Swapping residues in a minibinder against an MSMEG_0570 family protein

The target was a bacterial MSMEG_0570 family protein: MPETHMEIRWPDQSTESCYSPSTVIGEYLQAGKDYPLAEFVERCDQALNEASERVRKKYGYACSAASDQNEHIKRQAAKQPAGQVNVLRIHS

The binder started from this sequence: SRRKFITMVTYLLFLAHHPYTRQELRNHRRMMRRTPPESRDERRLHNLMDRLVRKMERGRFTERDKRRFQREIDRMERRNPGYKFDFSDP

Here is the predicted structure of the unmutated complex.
Amino acid sequence: MPETHMEIRWPDQSTESCYSPSTVIGEYLQAGKDYPLAEFVERCDQALNEASERVRKKYGYACSAASDQNEHIKRQAAKQPAGQVNVLRIHS
Amino acid sequence: SRRKFITMVTYLLFLAHHPYTRQELRNHRRMMRRTPPESRDERRLHNLMDRLVRKMERGRFTERDKRRFQREIDRMERRNPGYKFDFSDP
């Protein structure tokens, strides 16, 4: 069972890979699509919370790495200029 | 119980293939304390998991360790038909 990664480009044109413990992130975000910054953050929050809950239901513990990723996204977004986030790729 | 043992093994399989945190390693240690092995085959795999978690805690967990873990899981499944360690996408 491979980990899921979402490659993004921030409004400042920097790129990074965002981890998810579940493919469910693909239900919230689409590769090849741009999102307003605030909307991107909200969709990630929803996706990572659901992914963490699926881990908790399966193993008895929420996913700390998903929470860390979610907090990282919020911190990075706060440093960004206004603009769009491009979801470049979602892969496992 | 067998169900608890299976959950414990599959959780470590998940951690081995994903970014893991110190909290998650602490969680797995708690599972191991609450799930003593109930057979020779369970004890063998339980002992391996203890060693693997120690490696993970020390940053020494490798691809070779993953392969060894998978081989021992396969052995467990071959020897014990009621054990299936499915860690499909949550």
């Amino acid at each position: 069972m491979p980990e899921t990664h979402m490659e993004i480009r921030w409004p400042d044109q920097s790129t990074e890979s965002c981890y998810s413990p579940s493919t469910v992130i693909g239900e919230y975000l689409q590769a090849g699509k741009d999102y307003p910054l605030a909307e991107f953050v909200e969709r990630c929050d929803q996706a990572l919370n659901e992914a963490s809950e699926r881990v908790r239901k399966k193993y008895g513990y929420a996913c700390s790495a998903a929470s860390d990723q979610n907090e990282h996204i919020k911190r990075q977004a706060a440093k960004q200029p206004a603009g769009q986030v491009n979801v470049l790729r979602i892969h496992s | 119980s067998r169900r608890k043992f299976i959950t414990m093994v599959t959780y470590l399989l998940f951690l081995a293939h994903h970014p893991y945190t110190r909290q998650e390693l602490r969680n797995h240690r708690r599972m191991m304390r609450r799930t003593p092995p109930e057979s020779r085959d369970e004890r063998r795999l339980h002992n391996l998991m203890d060693r693997l978690v120690r490696k993970m805690e020390r940053g020494r967990f490798t691809e070779r360790d993953k392969r060894r873990f998978q081989r021992e899981i396969d052995r467990m499944e071959r020897r014990n038909p009621g054990y299936k360690f499915d860690f499909s996408d949550p």

Every structure and outcome here was computed, with a predicted interface score deciding each comparison in place of an experiment.

The first mutant carried H17N and P19R. The binder's His17 had only brushed the target's Met1 and Glu3, while Pro19, in a loop, rested against target Tyr19. It scored about level with the start and was set aside. Asn17 stayed peripheral. Arg19 lay against target Tyr19 and Ala65 and hydrogen-bonded to Glu3 and Gln69, yet these added contacts brought no evident gain.

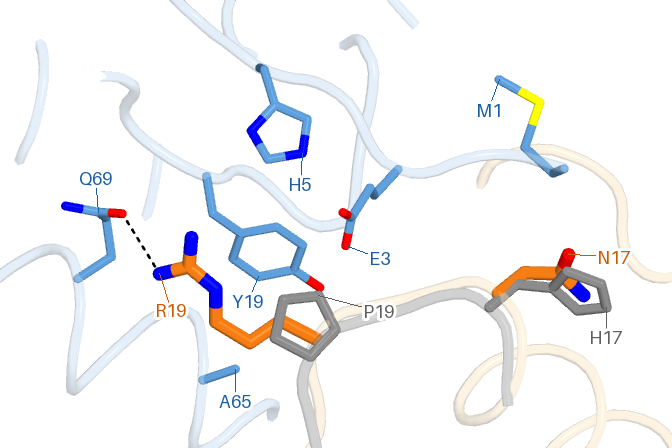
P19R and H17N near target Met1, Glu3, Tyr19 and Gln69, with old side chains gray, new ones orange and target residues blue. Dashes in these pictures mark polar contacts in a single prediction; some don't hold up in repeat predictions, and the text doesn't count them.

Next came D86W and S88W in the binder's tail, where Asp86 had grazed target Lys58 and the backbone of Ser88 had hydrogen-bonded to it. The modelled interface deteriorated sharply, and the binder could not be placed reliably. Two bulky rings may have crowded the tail.

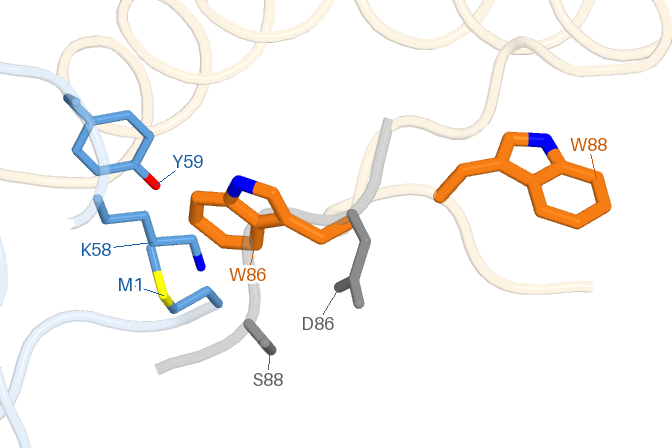
D86W and S88W, overlaid on the earlier pose, near target Met1, Lys58 and Tyr59.

The third mutant paired the peripheral H17N with E24D in the second helix, where Glu24 had touched target Ser64 and hydrogen-bonded to its backbone. It scored above the start and became the best design so far. Binder Asp24 and Thr21 now hydrogen-bonded to that serine, and His18 to the backbone of target Met1. The shorter acid perhaps let this region settle closer, though neither swap was tested alone.

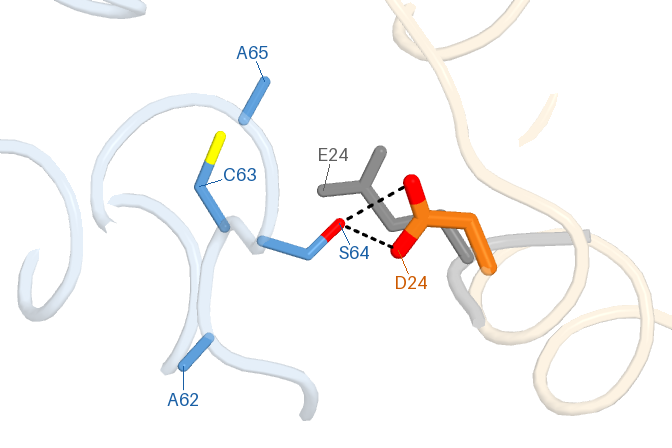
E24D beside target Ala62, Cys63, Ser64 and Ala65.

Onto that design went F14L, R30F and S88W. Phe14, in the first helix, had nestled among target Met1, Pro21, Val55 and Tyr59; Arg30 had skimmed target Tyr61, and Ser88 had bonded to target Lys58. The result was far inferior by the score, with no dependable placement. Both mutants containing Trp88 had now fared badly, but shrinking Phe14 could also have been responsible.

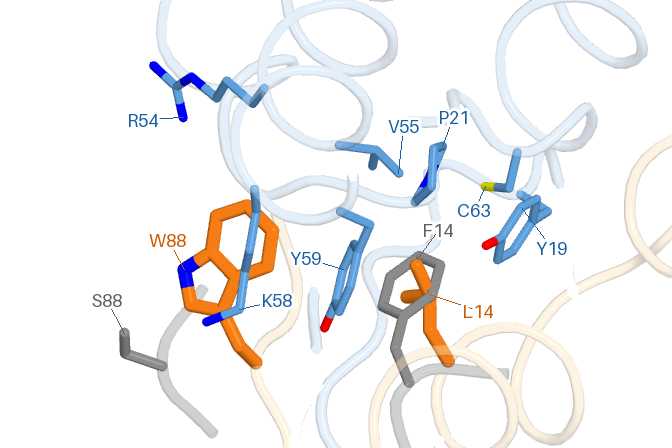
F14L and S88W with target Pro21, Val55, Lys58 and Tyr59.

R30Y and D86G changed the arginine lightly touching target Tyr61 and the aspartate that now formed a salt bridge with target Lys58. This mutant scored far below the best design so far, and its binding geometry was uncertain. Glycine removed the charge and may also have loosened the tail.

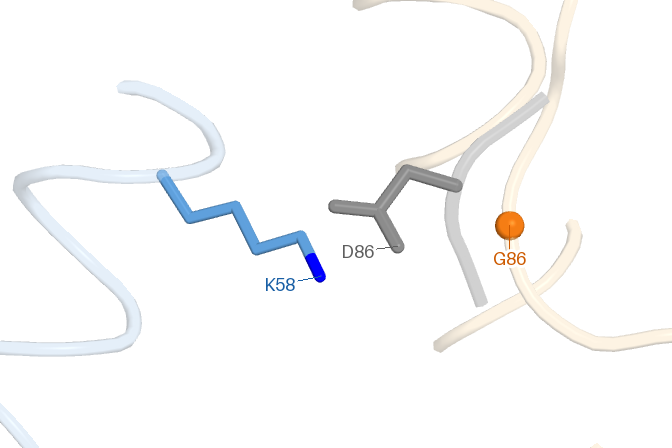
D86G, overlaid on the earlier pose, beside target Lys58.

The sixth mutant combined two loop swaps, H18R and D89Q. His18 had touched target Glu3 and Pro21 and hydrogen-bonded to Met1 and Tyr19; Asp89 had hydrogen-bonded to target Ser22 and Thr23. The modelled interface deteriorated greatly. Arg18 retained only target Met1 and Glu3, Gln89 let go of the serine and threonine, and binder Asp86 lost its salt bridge. Disturbing both polar patches probably explained the drop.

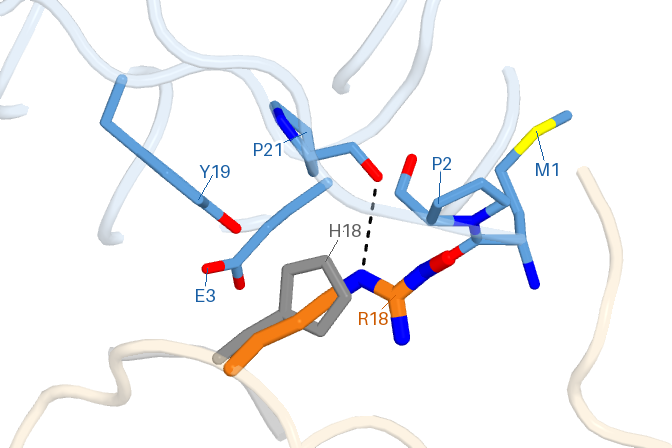
H18R among target Met1, Glu3, Tyr19 and Pro21.

Then came F14Y, R30H and D86L, altering the binder's ring against target Val55 and Tyr59, its light touch on Tyr61 and its salt bridge to Lys58. By the score, this was far inferior. No trustworthy arrangement emerged, so burying a hydroxyl and losing the acid both remained possible causes.

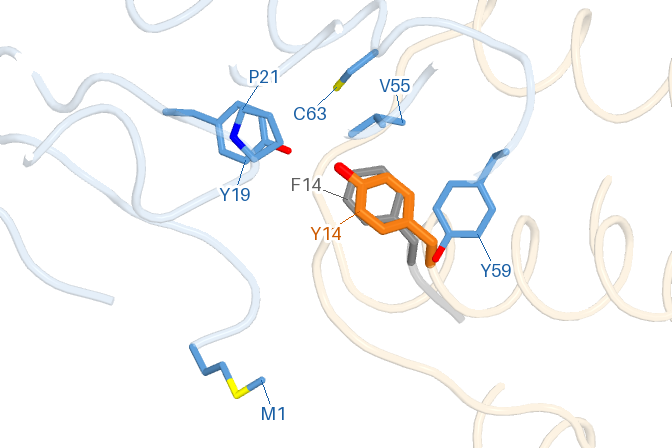
F14Y among target Met1, Pro21, Val55 and Tyr59.

F14W and D89S enlarged that same hydrophobic ring and shortened the residue bonded to target Ser22 and Thr23. The pair scored below the best design so far. Trp14 still met target Pro21, Val55 and Tyr59, but Ser89 merely grazed target Lys58, and binder His18 lost its hydrogen bonds. The larger ring may have nudged the neighbouring loop while the tail lost its hold.

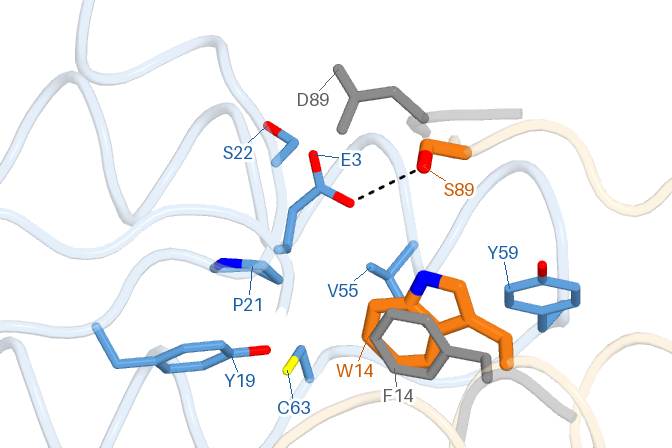
F14W and D89S with target Pro21, Ser22, Val55 and Tyr59.

The ninth mutant carried F14W, N17F and P19W. Phe14 had occupied the hydrophobic patch, Asn17 had brushed target Met1 and Glu3, and Pro19 had lain against target Glu3, Tyr19 and Ala65. The modelled interface deteriorated severely, leaving the binder's position unresolved. So many large rings close together were plausibly too much bulk.

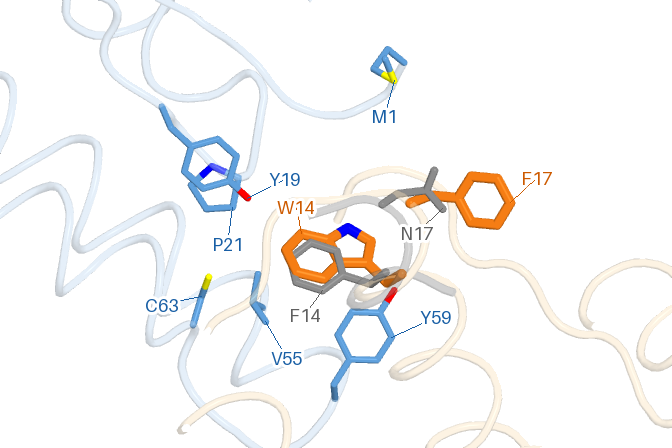
F14W and N17F near target Met1, Tyr19, Pro21 and Tyr59.

D24E and D86S replaced the aspartates that hydrogen-bonded to target Ser64 and paired with target Lys58. This mutant scored far below the best design so far and had no reliable docking. Since the starting design had accommodated Glu24, suspicion fell more on losing Asp86.

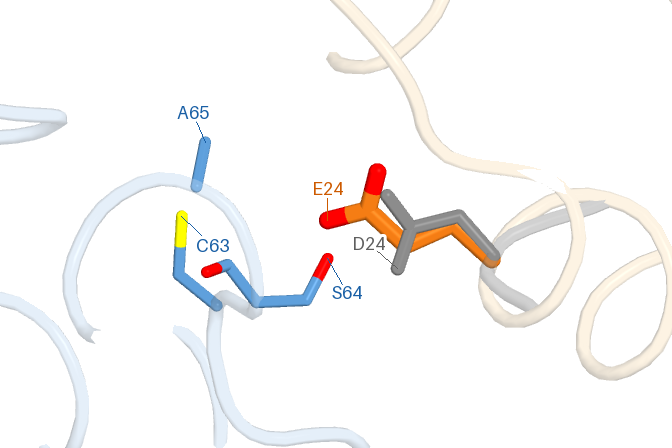
D24E, overlaid on the earlier pose, beside target Cys63, Ser64 and Ala65.

In the next mutant, T21F replaced a loop threonine bonded to target Ser64, and D89T replaced the acid at target Ser22 and Thr23. It proved inferior by the score. Phe21 leaned on target Ser64, Ala65 and Asp68, and Thr89 on target Ser22, but neither made hydrogen bonds. Packing apparently did not make up for them.

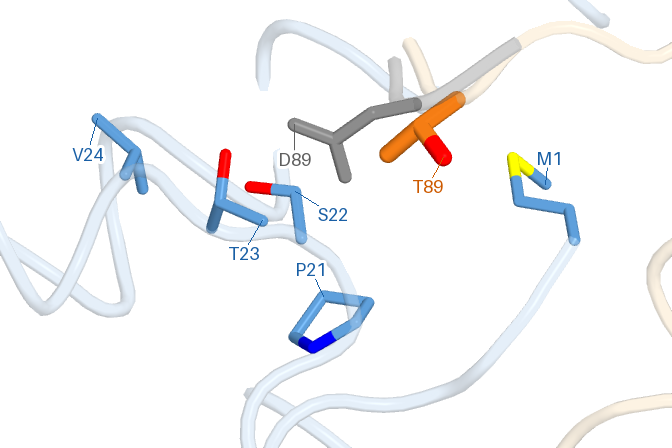
D89T near target Pro21, Ser22 and Thr23.

The twelfth mutant brought together P19R, F69L and D89E. Pro19 had touched target Glu3, Tyr19 and Ala65, Phe69 in the fourth helix had no lasting target contact, and Asp89 had held target Ser22 and Thr23. The modelled interface improved, making this the best design so far. Arg19 hydrogen-bonded to target Gln69 and, through its own backbone, to Glu3. Glu89 kept the bonds to target Thr23, whose hydroxyl and backbone amide probably suited a carboxylate. Arg19 had brought no gain in the first mutant, so the benefit may have depended on the combination.

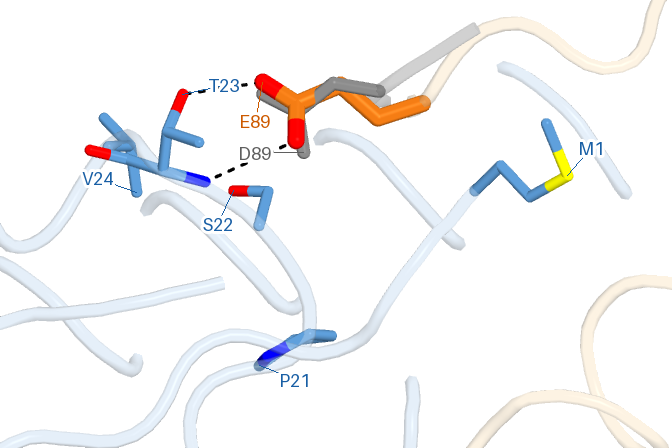
D89E near target Ser22, Thr23 and Val24.

From there came F14L, R19H and T21K. Phe14 had covered target Pro21, Val55 and Tyr59, Arg19 had reached target Gln69, and Thr21 had bonded to target Ser64. The mutant scored far below its parent. Leu14 lost target Pro21 while gaining Met1 and Cys63, and His19 hardly met the target. Lys21 formed a salt bridge with target Asp68, seemingly too little to offset the lost hydrogen bonds.

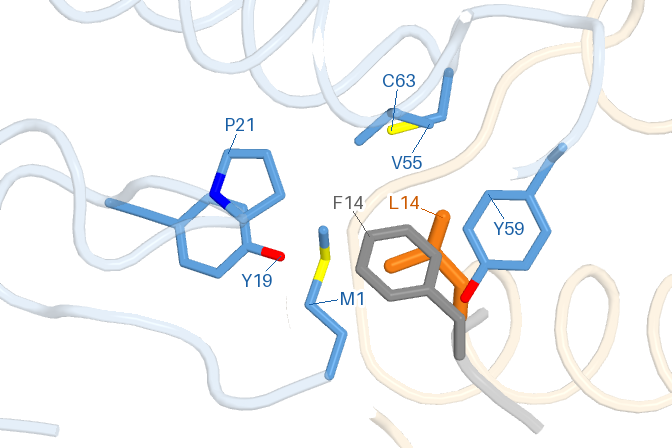
F14L among target Met1, Val55, Tyr59 and Cys63.

R19L, S88D and E89F changed the binder's partners for target Gln69, Lys58 and Thr23, respectively. Here the modelled interface deteriorated steeply. Leu19 and Asp88 kept their backbone hydrogen bonds, but the links to target Gln69 and Thr23 vanished. Phe89 took up target Arg54, Val55 and Lys58 as binder Pro90 lost them, suggesting that the ring had displaced its neighbour.

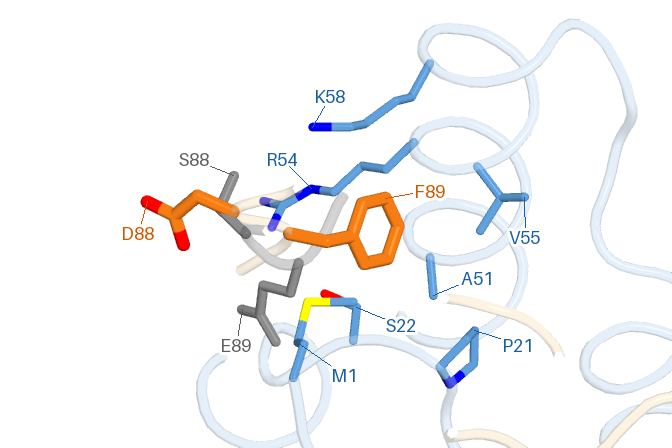
E89F and S88D with target Ser22, Arg54, Val55 and Lys58.

Another mutant combined T10Y, R19E and E89H. Thr10, in the first helix, had skimmed target Tyr59, while Arg19 and Glu89 had bonded to target Gln69 and Thr23. It was far inferior by the score, and no credible placement was found. Glu19 may have been repelled by target Glu3, compounding the loss of the tail's acid at 89.

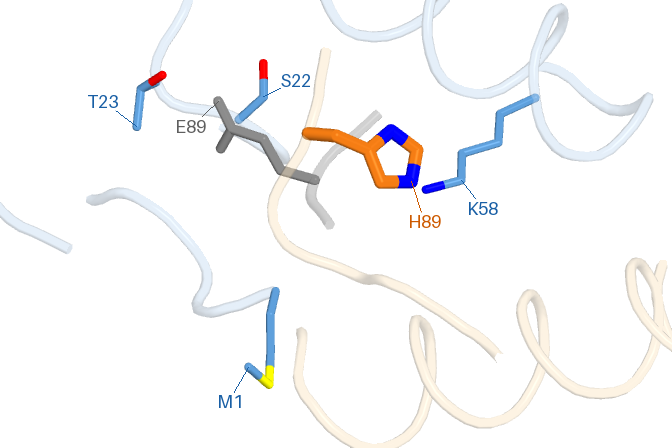
E89H, overlaid on the earlier pose, near target Ser22, Thr23 and Lys58.

L13F, H18Q and R30K followed. Leu13 had made no stable target contact, His18 had spanned target Met1, Glu3, Tyr19 and Pro21, and Arg30 had rested on target Tyr61. This mutant scored above the best design so far and replaced it. Gln18 kept the hydrogen bonds to target Met1 and Tyr19 and also bonded to the backbone of Pro2. Phe13 stayed off the interface, and Lys30 stayed on target Tyr61. A flexible amide plausibly suited the target's exposed backbone, though its contribution was not isolated.

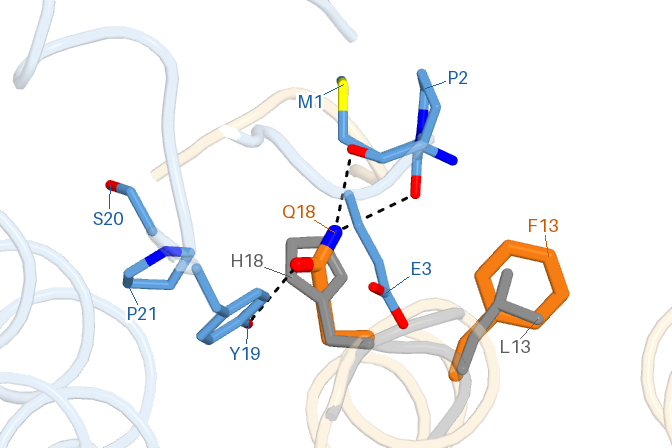
H18Q and L13F with target Met1, Pro2, Glu3 and Tyr19.

The seventeenth mutant carried T7N, N17S and R19S. Thr7 had lain against target Tyr59 and Asn17 against target Met1, while Arg19 had stretched across target Tyr19 and Ala65 to Gln69. The modelled interface deteriorated greatly. Asn7 and Ser17 made only glancing contact, Ser19 bonded to target Glu3 but lost Ala65 and Gln69, and binder Asp86 lost its salt bridge. Reduced packing and reach were the likely costs.

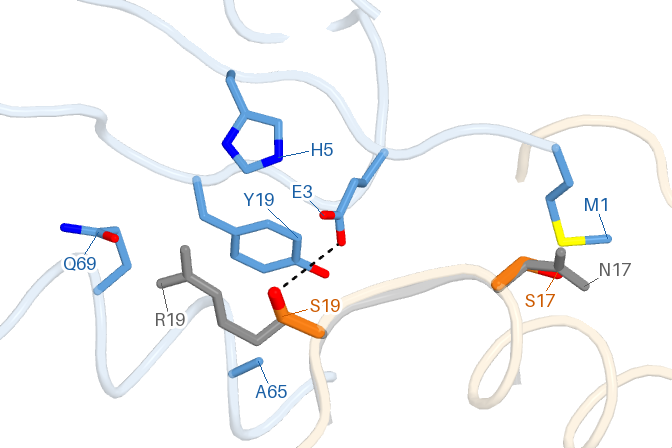
R19S and N17S near target Met1, Glu3, Tyr19 and Gln69.

The best design overall was the sixteenth mutant, carrying L13F, H17N, H18Q, P19R, E24D, R30K, F69L and D89E. It scored far above the start, with a confidently predicted interface, and its sequence was: SRRKFITMVTYLFFLANQRYTRQDLRNHRKMMRRTPPESRDERRLHNLMDRLVRKMERGRFTERDKRRLQREIDRMERRNPGYKFDFSEP

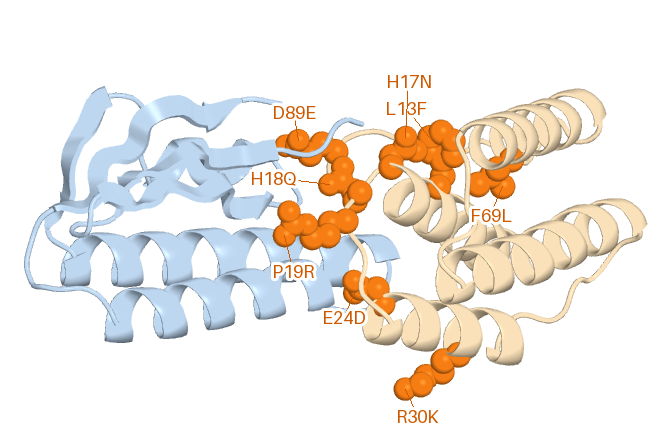
The whole final complex, with the target pale blue, the binder pale orange and side chains that differ from the start as orange spheres.

So what did this target want? The predictions favored a binder with an aromatic centre, Tyr11 and Phe14, against target Val55, Tyr59 and Tyr61. Beside it they favored hydrogen-bonding side chains: Gln18 at the target's amino terminus, a long Arg19 reaching target Gln69, and compact Thr21 and Asp24 at target Ser64. In the tail, they favored Asp86 and a small Ser88 at target Lys58, and an acid at 89 facing target Ser22 and Thr23.

They disfavored every mutant that replaced the binder's Phe14, Asp86 or Ser88, removed the acid at 89, or put large rings at 17, 19 or 21. Because swaps always came in groups, these were patterns across mutants, and no single swap's effect was established.